User: Which surface of single-stranded DNA-binding protein does this minibinder cover?

The target: MNKIAATGRVVADAELRFTAAGDPIASFRLASDVGFGDKKTTNWFACQIWGKRGEALAPHLTKGQQVTVFGQLTLREWTNKDGVKAISPDIRVDEIELQGGKQSTAPAKDGGSAPFHVTDEMIPF

The starting binder: SLEEEILFYEIKTNFYKDVLREIKEEKSPGALKQLKAYAKSMAEMLEYMRKEIEKMKAARAAAQ

Here is the predicted structure of the unmutated complex.
Amino acid sequence: MNKIAATGRVVADAELRFTAAGDPIASFRLASDVGFGDKKTTNWFACQIWGKRGEALAPHLTKGQQVTVFGQLTLREWTNKDGVKAISPDIRVDEIELQGGKQSTAPAKDGGSAPFHVTDEMIPF
Amino acid sequence: SLEEEILFYEIKTNFYKDVLREIKEEKSPGALKQLKAYAKSMAEMLEYMRKEIEKMKAARAAAQ
């Protein structure tokens, strides 16, 4: 058993899904920064809120929302194509606090620029 | 279970698509490098999960 507490921002609107049994699950990524300046790094946690609480909270978990989550951390192990073990940090959220207002960024735009979704499935690496 | 693994695969696939959009919007070279490394790791994890799901489907079919 563990209990992680992590503060950060919701990086994209939470998605509400339902299992085959009809159980709600709200999912989102939490960006938690560590360090300052050029040494700042971001930890991304995959967060899930199960049940009716998740269903009720999902509309409020929008991009830029500052939150603190409390829950159980799981380090999911997997093996990459080179045979090297890797981990993915997942949080099953037990409690969440919505902090202040959202972080708003974009100024208003006069005209639209077309989004460039040239290839959503591919990244040139 | 197979059903849970498929659910998490779909959730993480949507997360991956969001990261691709973040990369298009990111202007900081340091943050962009970190996002690209994260996206590459996510793509590899998704392929691993896809293969594991196919193994689970095959195992269930063989048990019939």
């Amino acid at each position: 058993m563990n209990k992680i507490a992590a503060t950060g921002r919701v990086v994209a609107d939470a998605e509400l899904r339902f299992t085959a049994a009809g159980d709600p699950i709200a999912s989102f990524r939490l960006a938690s920064d560590v360090g300052f300046g050029d040494k700042k790094t971001t930890n991304w946690f995959a967060c899930q809120i199960w049940g009716k609480r998740g269903e009720a909270l999902a509309p409020h978990l929008t991009k830029g929302q500052q939150v603190t989550v409390f829950g159980q951390l799981t380090l999911r192990e997997w093996t990459n194509k080179d045979g090297v073990k890797a981990i993915s940090p997942d949080i099953r959220v037990d409690e969440i606090e919505l902090q202040g207002g959202k972080q708003s960024t974009a100024p208003a735009k006069d005209g639209g620029s077309a989004p460039f979704h040239v290839t959503d499935e591919m990244i040139p690496f | 279970s197979l059903e849970e693994e498929i659910l998490f695969y779909e959730i993480k696939t949507n997360f991956y698509k969001d990261v691709l959009r973040e990369i298009k919007e990111e202007k900081s070279p340091g943050a962009l490098k970190q996002l690209k490394a994260y996206a590459k790791s996510m793509a590899e994890m998704l392929e691993y999960m896809r293969k594991e799901i196919e193994k689970m489907k095959a195992a269930r079919a063989a048990a019939q």

Reply: It covers a face of strands and adjoining loops, where aromatic and charged side chains mix. Binder helix 1 lies across target Arg17, Ser27 and Arg29, while helix 2 meets target Trp44 and Trp78. Nothing here has been made or tested; structures and binding effects alike are predictions.

User: Do binder mutations Ile11 to Leu, Gln34 to Asn and Leu35 to Asn bring stronger binding than the starting design's?

Reply: No, predicted binding weakens, and the mutant has no reliable placement. Ile11 originally rests against target Arg17 and Ser27, and Leu35 against target Trp44. Polar Asn may cover that ring poorly.

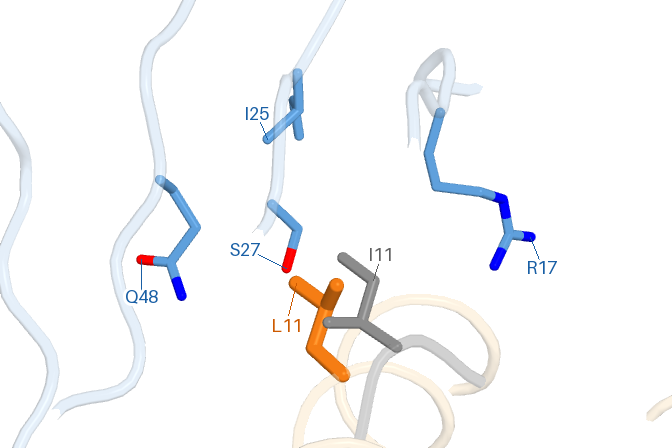
Ile11 to Leu near target Arg17 and Ser27, with the old side chain gray, the new orange and target residues blue. The close-ups each come from a single predicted structure, whose polar contacts are dashed; the text counts only contacts that most of the models share.

User: Can a mutant with Lys24 to Arg, Leu35 to Tyr, Lys40 to Ile and Met45 to Glu out-bind it?

Reply: No, it is predicted to fall far short, with no dependable binding position. Leu35, Lys40 and Met45 each lean on a target ring: Trp44, Phe125 and Trp78, respectively. Changing their size or charge together may spoil the fit.

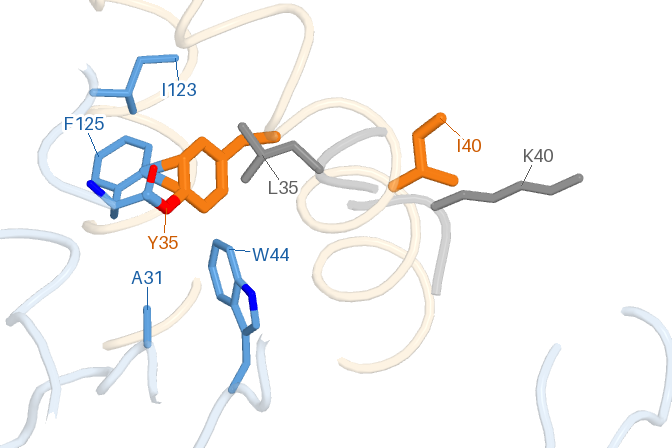
Leu35 to Tyr and Lys40 to Ile, with target Trp44 and Phe125.

User: Do Glu22 to Asp, Lys40 to Asn and Tyr48 to Thr undermine what it does well?

Reply: Yes, badly, in the prediction, and the placement becomes uncertain. Shorter side chains may not reach the old partners: target Arg29 for Glu22's salt bridge, Phe125 for Lys40, and Trp78 and Thr79 for Tyr48.

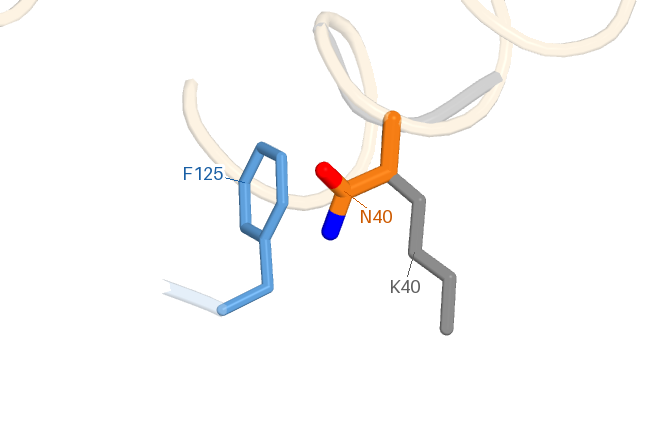
Lys40 to Asn beside target Phe125, overlaid on the earlier design's pose.

User: Assess whether Leu7 to Met, Ile11 to Lys and Glu44 to Arg gain or lose affinity.

Reply: A large loss is predicted, without a trustworthy arrangement. Repulsion is plausible: Lys replaces a hydrophobic residue beside target Arg17, and Arg replaces the acid paired with target Lys81.

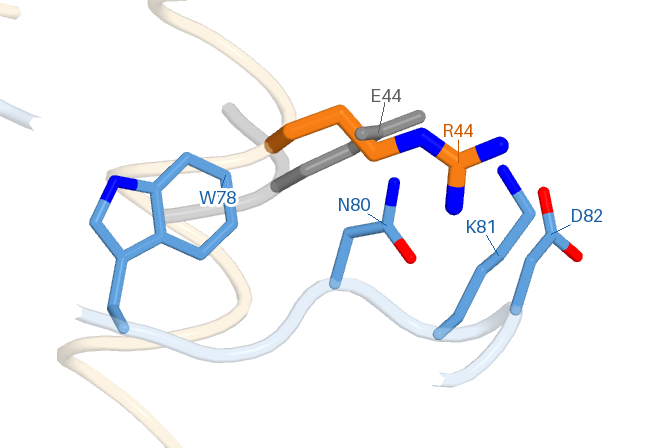
Glu44 to Arg near target Trp78 and Lys81, overlaid on the earlier design's pose.

User: Do Glu10 to Leu, Phe15 to Val and Tyr48 to Lys strengthen binding?

Reply: No, predicted binding weakens sharply, and no clear docking emerges. The mutant gives up Glu10's salt bridge to target Arg17, Phe15's ring over target Ser27, Phe28, Arg29 and Ala46, and Tyr48's ring against target Trp78.

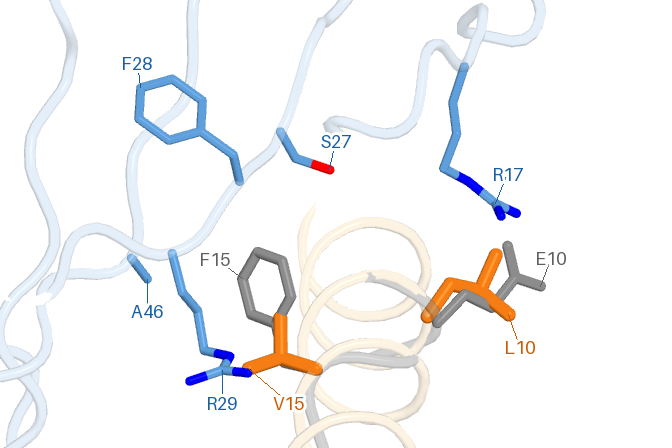
Phe15 to Val and Glu10 to Leu near target Arg17, Ser27 and Arg29.

User: Can Phe15 to Trp, Leu20 to Gln and Lys40 to Glu out-bind the start?

Reply: Yes, by a wide predicted margin, so this becomes the working design. Trp15 covers the same patch as Phe, while Gln20 and Glu40 have no steady partners. The binder shifts, bringing Phe8 onto target Ile25, Tyr38 onto target Arg29 and Met45 onto target Arg76, though salt bridges to target Asp90 and Lys81 disappear. No mutation can be credited alone.

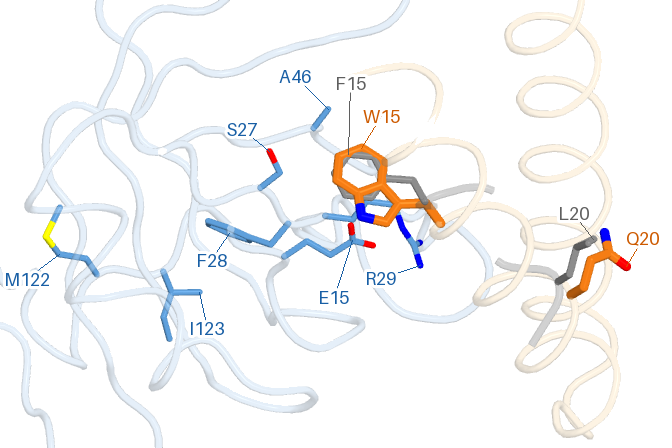
Phe15 to Trp and Leu20 to Gln, with target Ser27, Phe28, Arg29 and Ala46.

User: Do Ile11 to Val, Gln34 to Leu, Leu35 to Pro and Glu44 to Gln undermine the working design?

Reply: Yes, predicted binding drops steeply, with no settled position. Leu cannot reproduce Gln34's hydrogen bond to the backbone of target Thr42, and proline may distort helix 2 where it meets target Trp44.

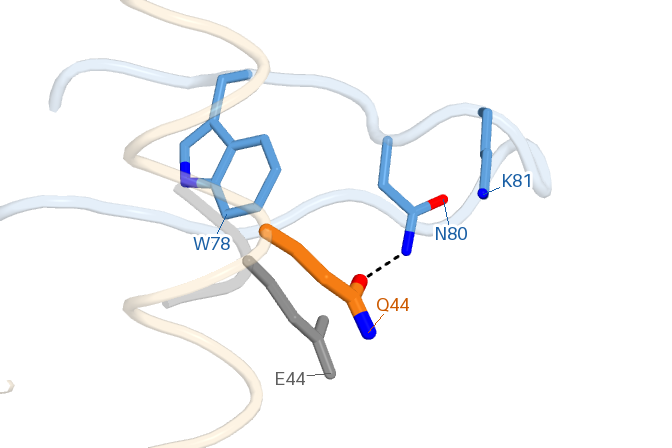
Glu44 to Gln near target Trp78, Asn80 and Lys81.

User: Are Lys12 to Tyr, Asn14 to Ser and Val19 to Ala likely to gain or lose affinity?

Reply: Lose, by prediction. Where Lys12 has no steady partner, Tyr lies against target Arg76 and hydrogen-bonds to target Asp90, and Ser14 keeps Asn's bond to target Glu15. However, binder Gln34 loses target Thr41 and Thr42, and binder Asp18 approaches the like-charged Glu15, which may outweigh the gains.

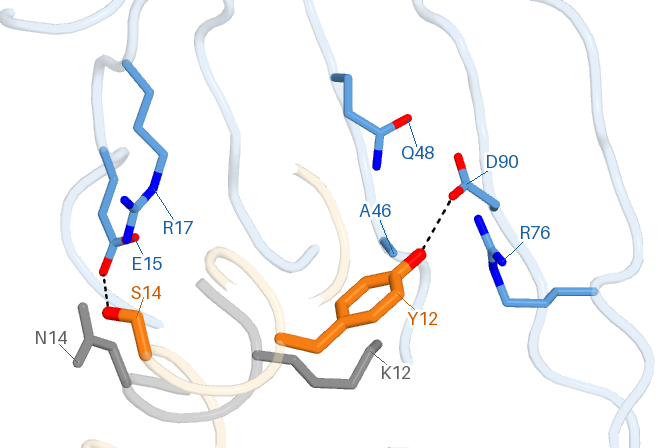
Asn14 to Ser and Lys12 to Tyr, with target Glu15, Arg76 and Asp90.

User: Do Val19 to Ala, Gln34 to Glu and Met45 to Val bring stronger binding?

Reply: No, the mutant is predicted to bind far more weakly and has no reliable placement. Glu lacks Gln34's hydrogen-donating amide, which may matter at target Thr42. Short, branched Val may not span target Arg76, Trp78 and Ser88 as Met45 does.

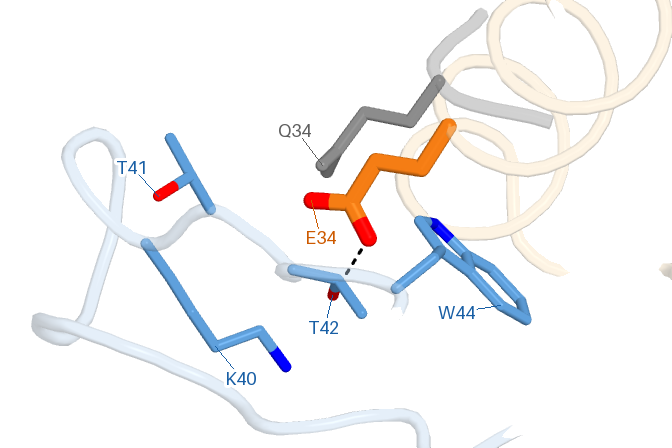
Gln34 to Glu beside target Lys40, Thr41, Thr42 and Trp44.

User: Can Glu5 to Ala, Leu35 to Tyr and Met49 to Tyr out-bind the working design?

Reply: No, the prediction falls far short, leaving the docking unresolved. Ala cannot keep Glu5's salt bridge to target Arg76, and Tyr may fit target Trp44 less well than Leu35 does.

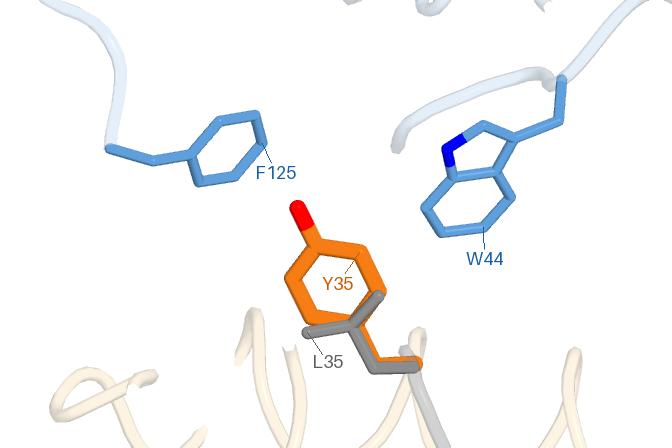
Leu35 to Tyr with target Trp44 and Phe125.

User: Do Glu4 to Ile, Gln34 to Ser and Met42 to Tyr undermine it?

Reply: Yes, severely, as modelled. Ser34 loses Gln's hold on target Thr41 and Thr42, Tyr42 finds no lasting partner, and Ile4 only grazes target Trp50. Binder Leu35 also leaves target Trp44, suggesting that helix 2 loosens.

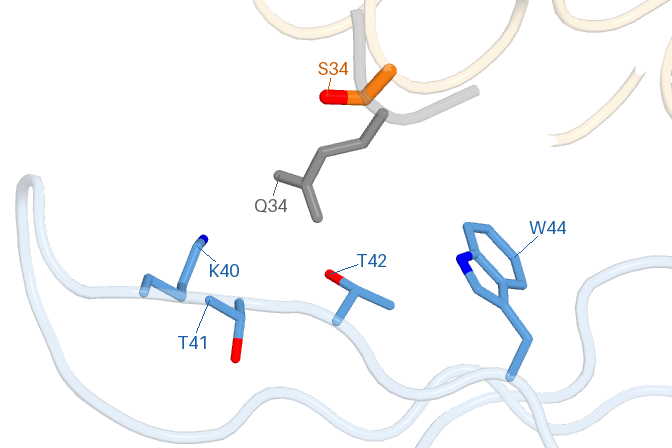
Gln34 to Ser near target Thr41, Thr42 and Trp44.

User: Assess the affinity of a mutant with Leu7 to Met, Trp15 to Ser and Met45 to Asp.

Reply: Predicted affinity roughly holds, and the working design stays. Ser15 gives up most of Trp's patch but hydrogen-bonds to target Arg29. Asp45 keeps target Trp78, forms a salt bridge with Arg76 and hydrogen-bonds to Ser88, while Met7 adds target Ile25. These gains may offset the lost ring and binder Glu5's lost salt bridge.

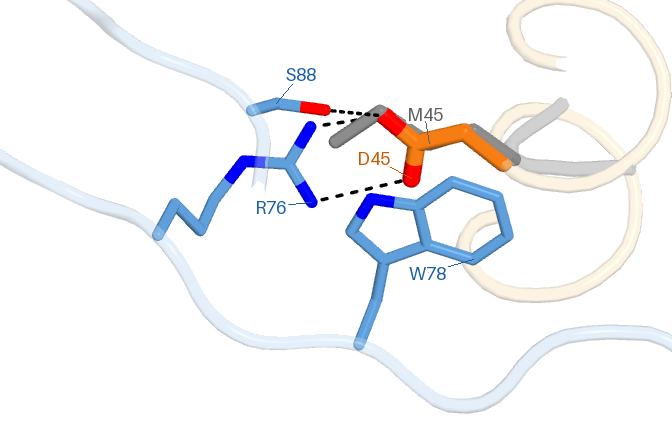
Met45 to Asp among target Arg76, Trp78 and Ser88.

User: Do Leu7 to Tyr, Asn14 to Arg and Tyr38 to Met strengthen binding?

Reply: No, predicted binding is much weaker, with the placement in doubt. Larger residues may crowd target Arg17 and Glu15, the partners of Leu7 and Asn14. Tyr38's ring also disappears from target Arg29 and Trp44.

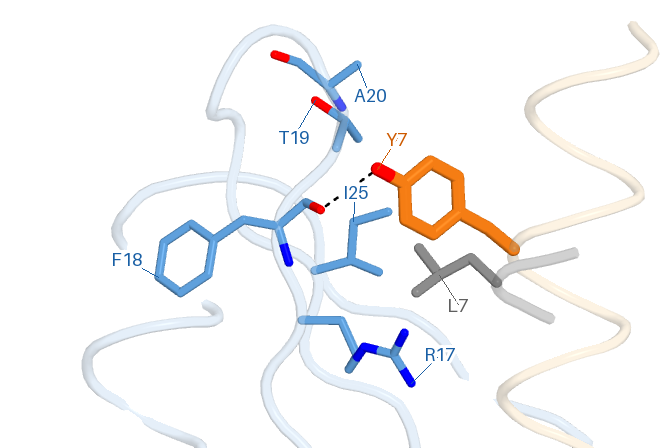
Leu7 to Tyr near target Arg17, Thr19 and Ile25.

User: Can Glu4 to Lys, Glu5 to Phe, Tyr38 to Leu and Glu44 to Lys out-bind the working design?

Reply: No, they trail far behind in the prediction and yield no dependable complex. Glu5's pairing with target Arg76 goes, as does Tyr38's ring, and Lys44 would bring positive charge toward target Lys81.

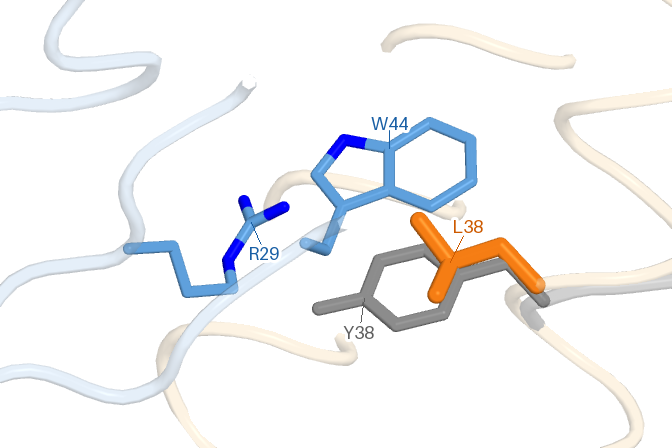
Tyr38 to Leu beside target Arg29 and Trp44, overlaid on the earlier design's pose.

User: Do Glu5 to Arg, Phe8 to Tyr, Ile11 to Val and Gln34 to Ala undermine it?

Reply: Yes, the predicted loss is large and the binding position unclear. Arg5 could repel target Arg76, Val11 offers target Arg17 less surface, and Ala34 cannot make Gln's hydrogen bond to target Thr42.

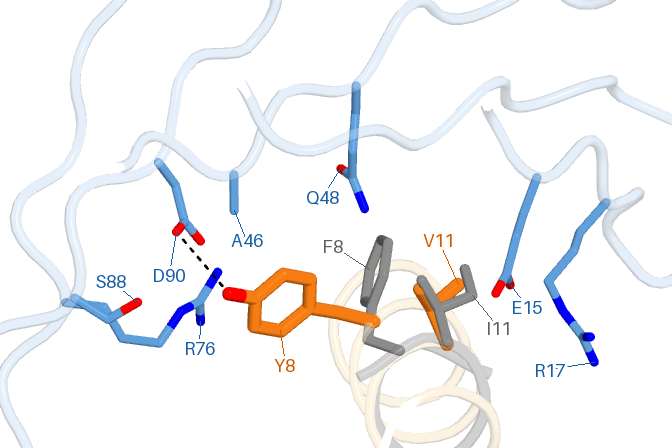
Phe8 to Tyr and Ile11 to Val, with target Arg17, Gln48 and Arg76.

User: Are Lys12 to Tyr, Asn14 to Ser, Trp15 to Phe and Ser41 to Asn likely to gain or lose affinity?

Reply: A gain is predicted, making this the working design. Tyr12 hydrogen-bonds to target Arg76 and Asp90, Ser14 holds target Glu15, and Phe15 retains Trp's patch. Asn41 settles against target Trp78, which Ser only brushes, and binder Glu25 pairs with target Lys63. Tyr12 and Ser14 also appear in an earlier, weaker mutant, so their value seems to depend on the accompanying mutations.

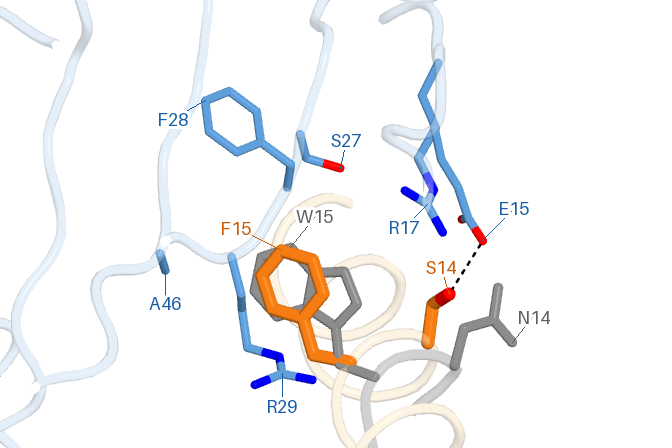
Trp15 to Phe and Asn14 to Ser, with target Glu15, Ser27 and Arg29.

User: Do Val19 to Ala, Gln20 to Leu and Arg21 to Lys bring stronger binding?

Reply: Yes, stronger binding is predicted, and all three carry forward. Position 19 only skims target Arg29 before and after, and the others have no steady partners. Binder Met45 gains target Ser88, but the contacts explain little. Ala and Leu may help by favoring the helix.

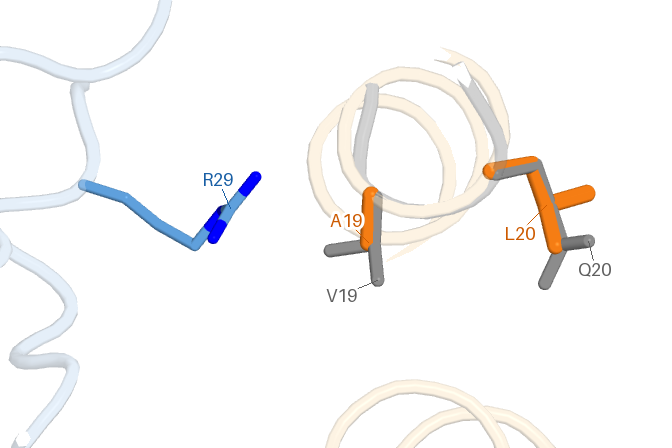
Val19 to Ala and Gln20 to Leu, with target Arg29.

User: Can Ala19 to Gln, Glu22 to Asp and Glu44 to Ile out-bind that working design?

Reply: No, the mutant falls short in the prediction. The binder shifts, and Gln19 hydrogen-bonds to target Arg29, but shorter Asp22 loses the salt bridge there. Ile44 trades Glu's contacts with target Trp78 and Lys81 for Val84 and Ala86. These probably do not repay the lost charge pairs.

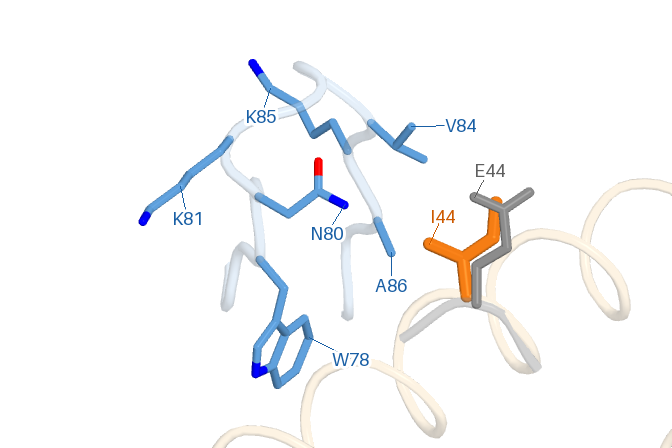
Glu44 to Ile with target Trp78, Lys81, Val84 and Ala86.

User: Do Phe8 to Arg, Phe15 to Met and Tyr38 to Phe undermine it?

Reply: Yes, predicted binding suffers greatly. Arg8 leaves Phe's partners, target Gln48 and Trp50, and pairs with target Asp90 but sits beside the like-charged Arg76, to which binder Tyr12 loses its hydrogen bond. Met15 keeps the old patch, while Phe38 keeps target Arg29 but loses Trp44.

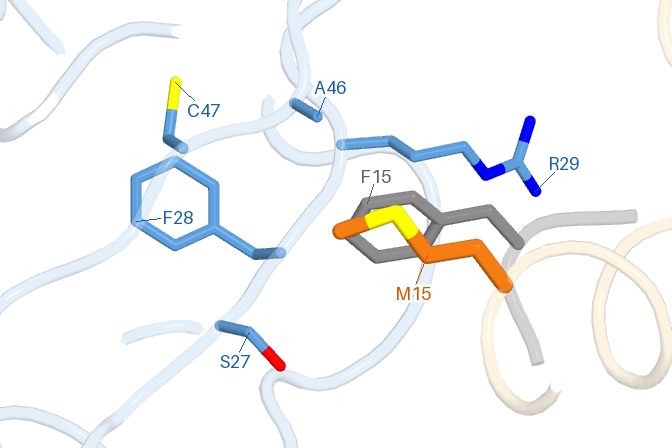
Phe15 to Met against target Ser27, Phe28, Arg29 and Ala46.

User: Which design is best overall?

Reply: The working design, which is predicted to bind far better than the start, with a confidently modelled interface. It carries Lys12 to Tyr, Asn14 to Ser, Val19 to Ala, Arg21 to Lys, Lys40 to Glu and Ser41 to Asn.

Its sequence: SLEEEILFYEIYTSFYKDALKEIKEEKSPGALKQLKAYAENMAEMLEYMRKEIEKMKAARAAAQ

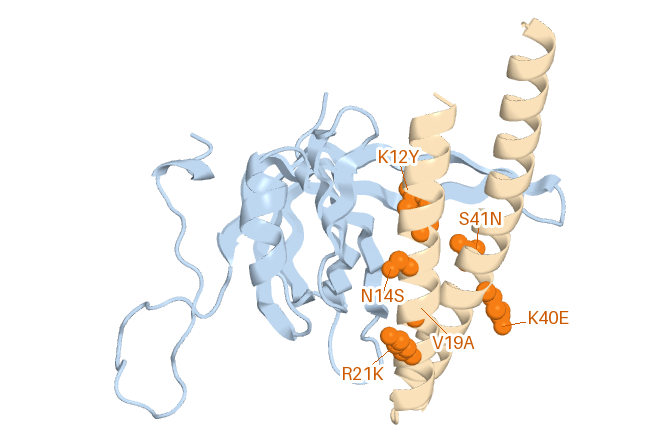
The whole final complex, target pale blue and binder pale orange, with side chains that differ from the start as orange spheres.

User: What does this target want from a binder?

Reply: On helix 1, the predictions favor hydrophobic Leu7, Phe8 and Ile11 over target Ile25, Trp50 and Arg17, with Tyr12 linking target Arg76 and Asp90. Position 15 suits an aromatic ring near target Arg29, although Ser ties in one combination.

On helix 2, they favor Gln34 bonding to the target backbone, Leu35 and Tyr38 against target Trp44, and Asn41, Met45 and Tyr48 around target Trp78. Glutamates at binder positions 5, 22, 25 and 44 match target Arg76, Arg29, Lys63 and Lys81.

They disfavor positive charge at binder positions 5, 8, 11 and 44, shortening Glu22, and replacing Ile11, Gln34, Leu35 or Tyr38. Every mutant changes several residues, so these preferences remain inferences.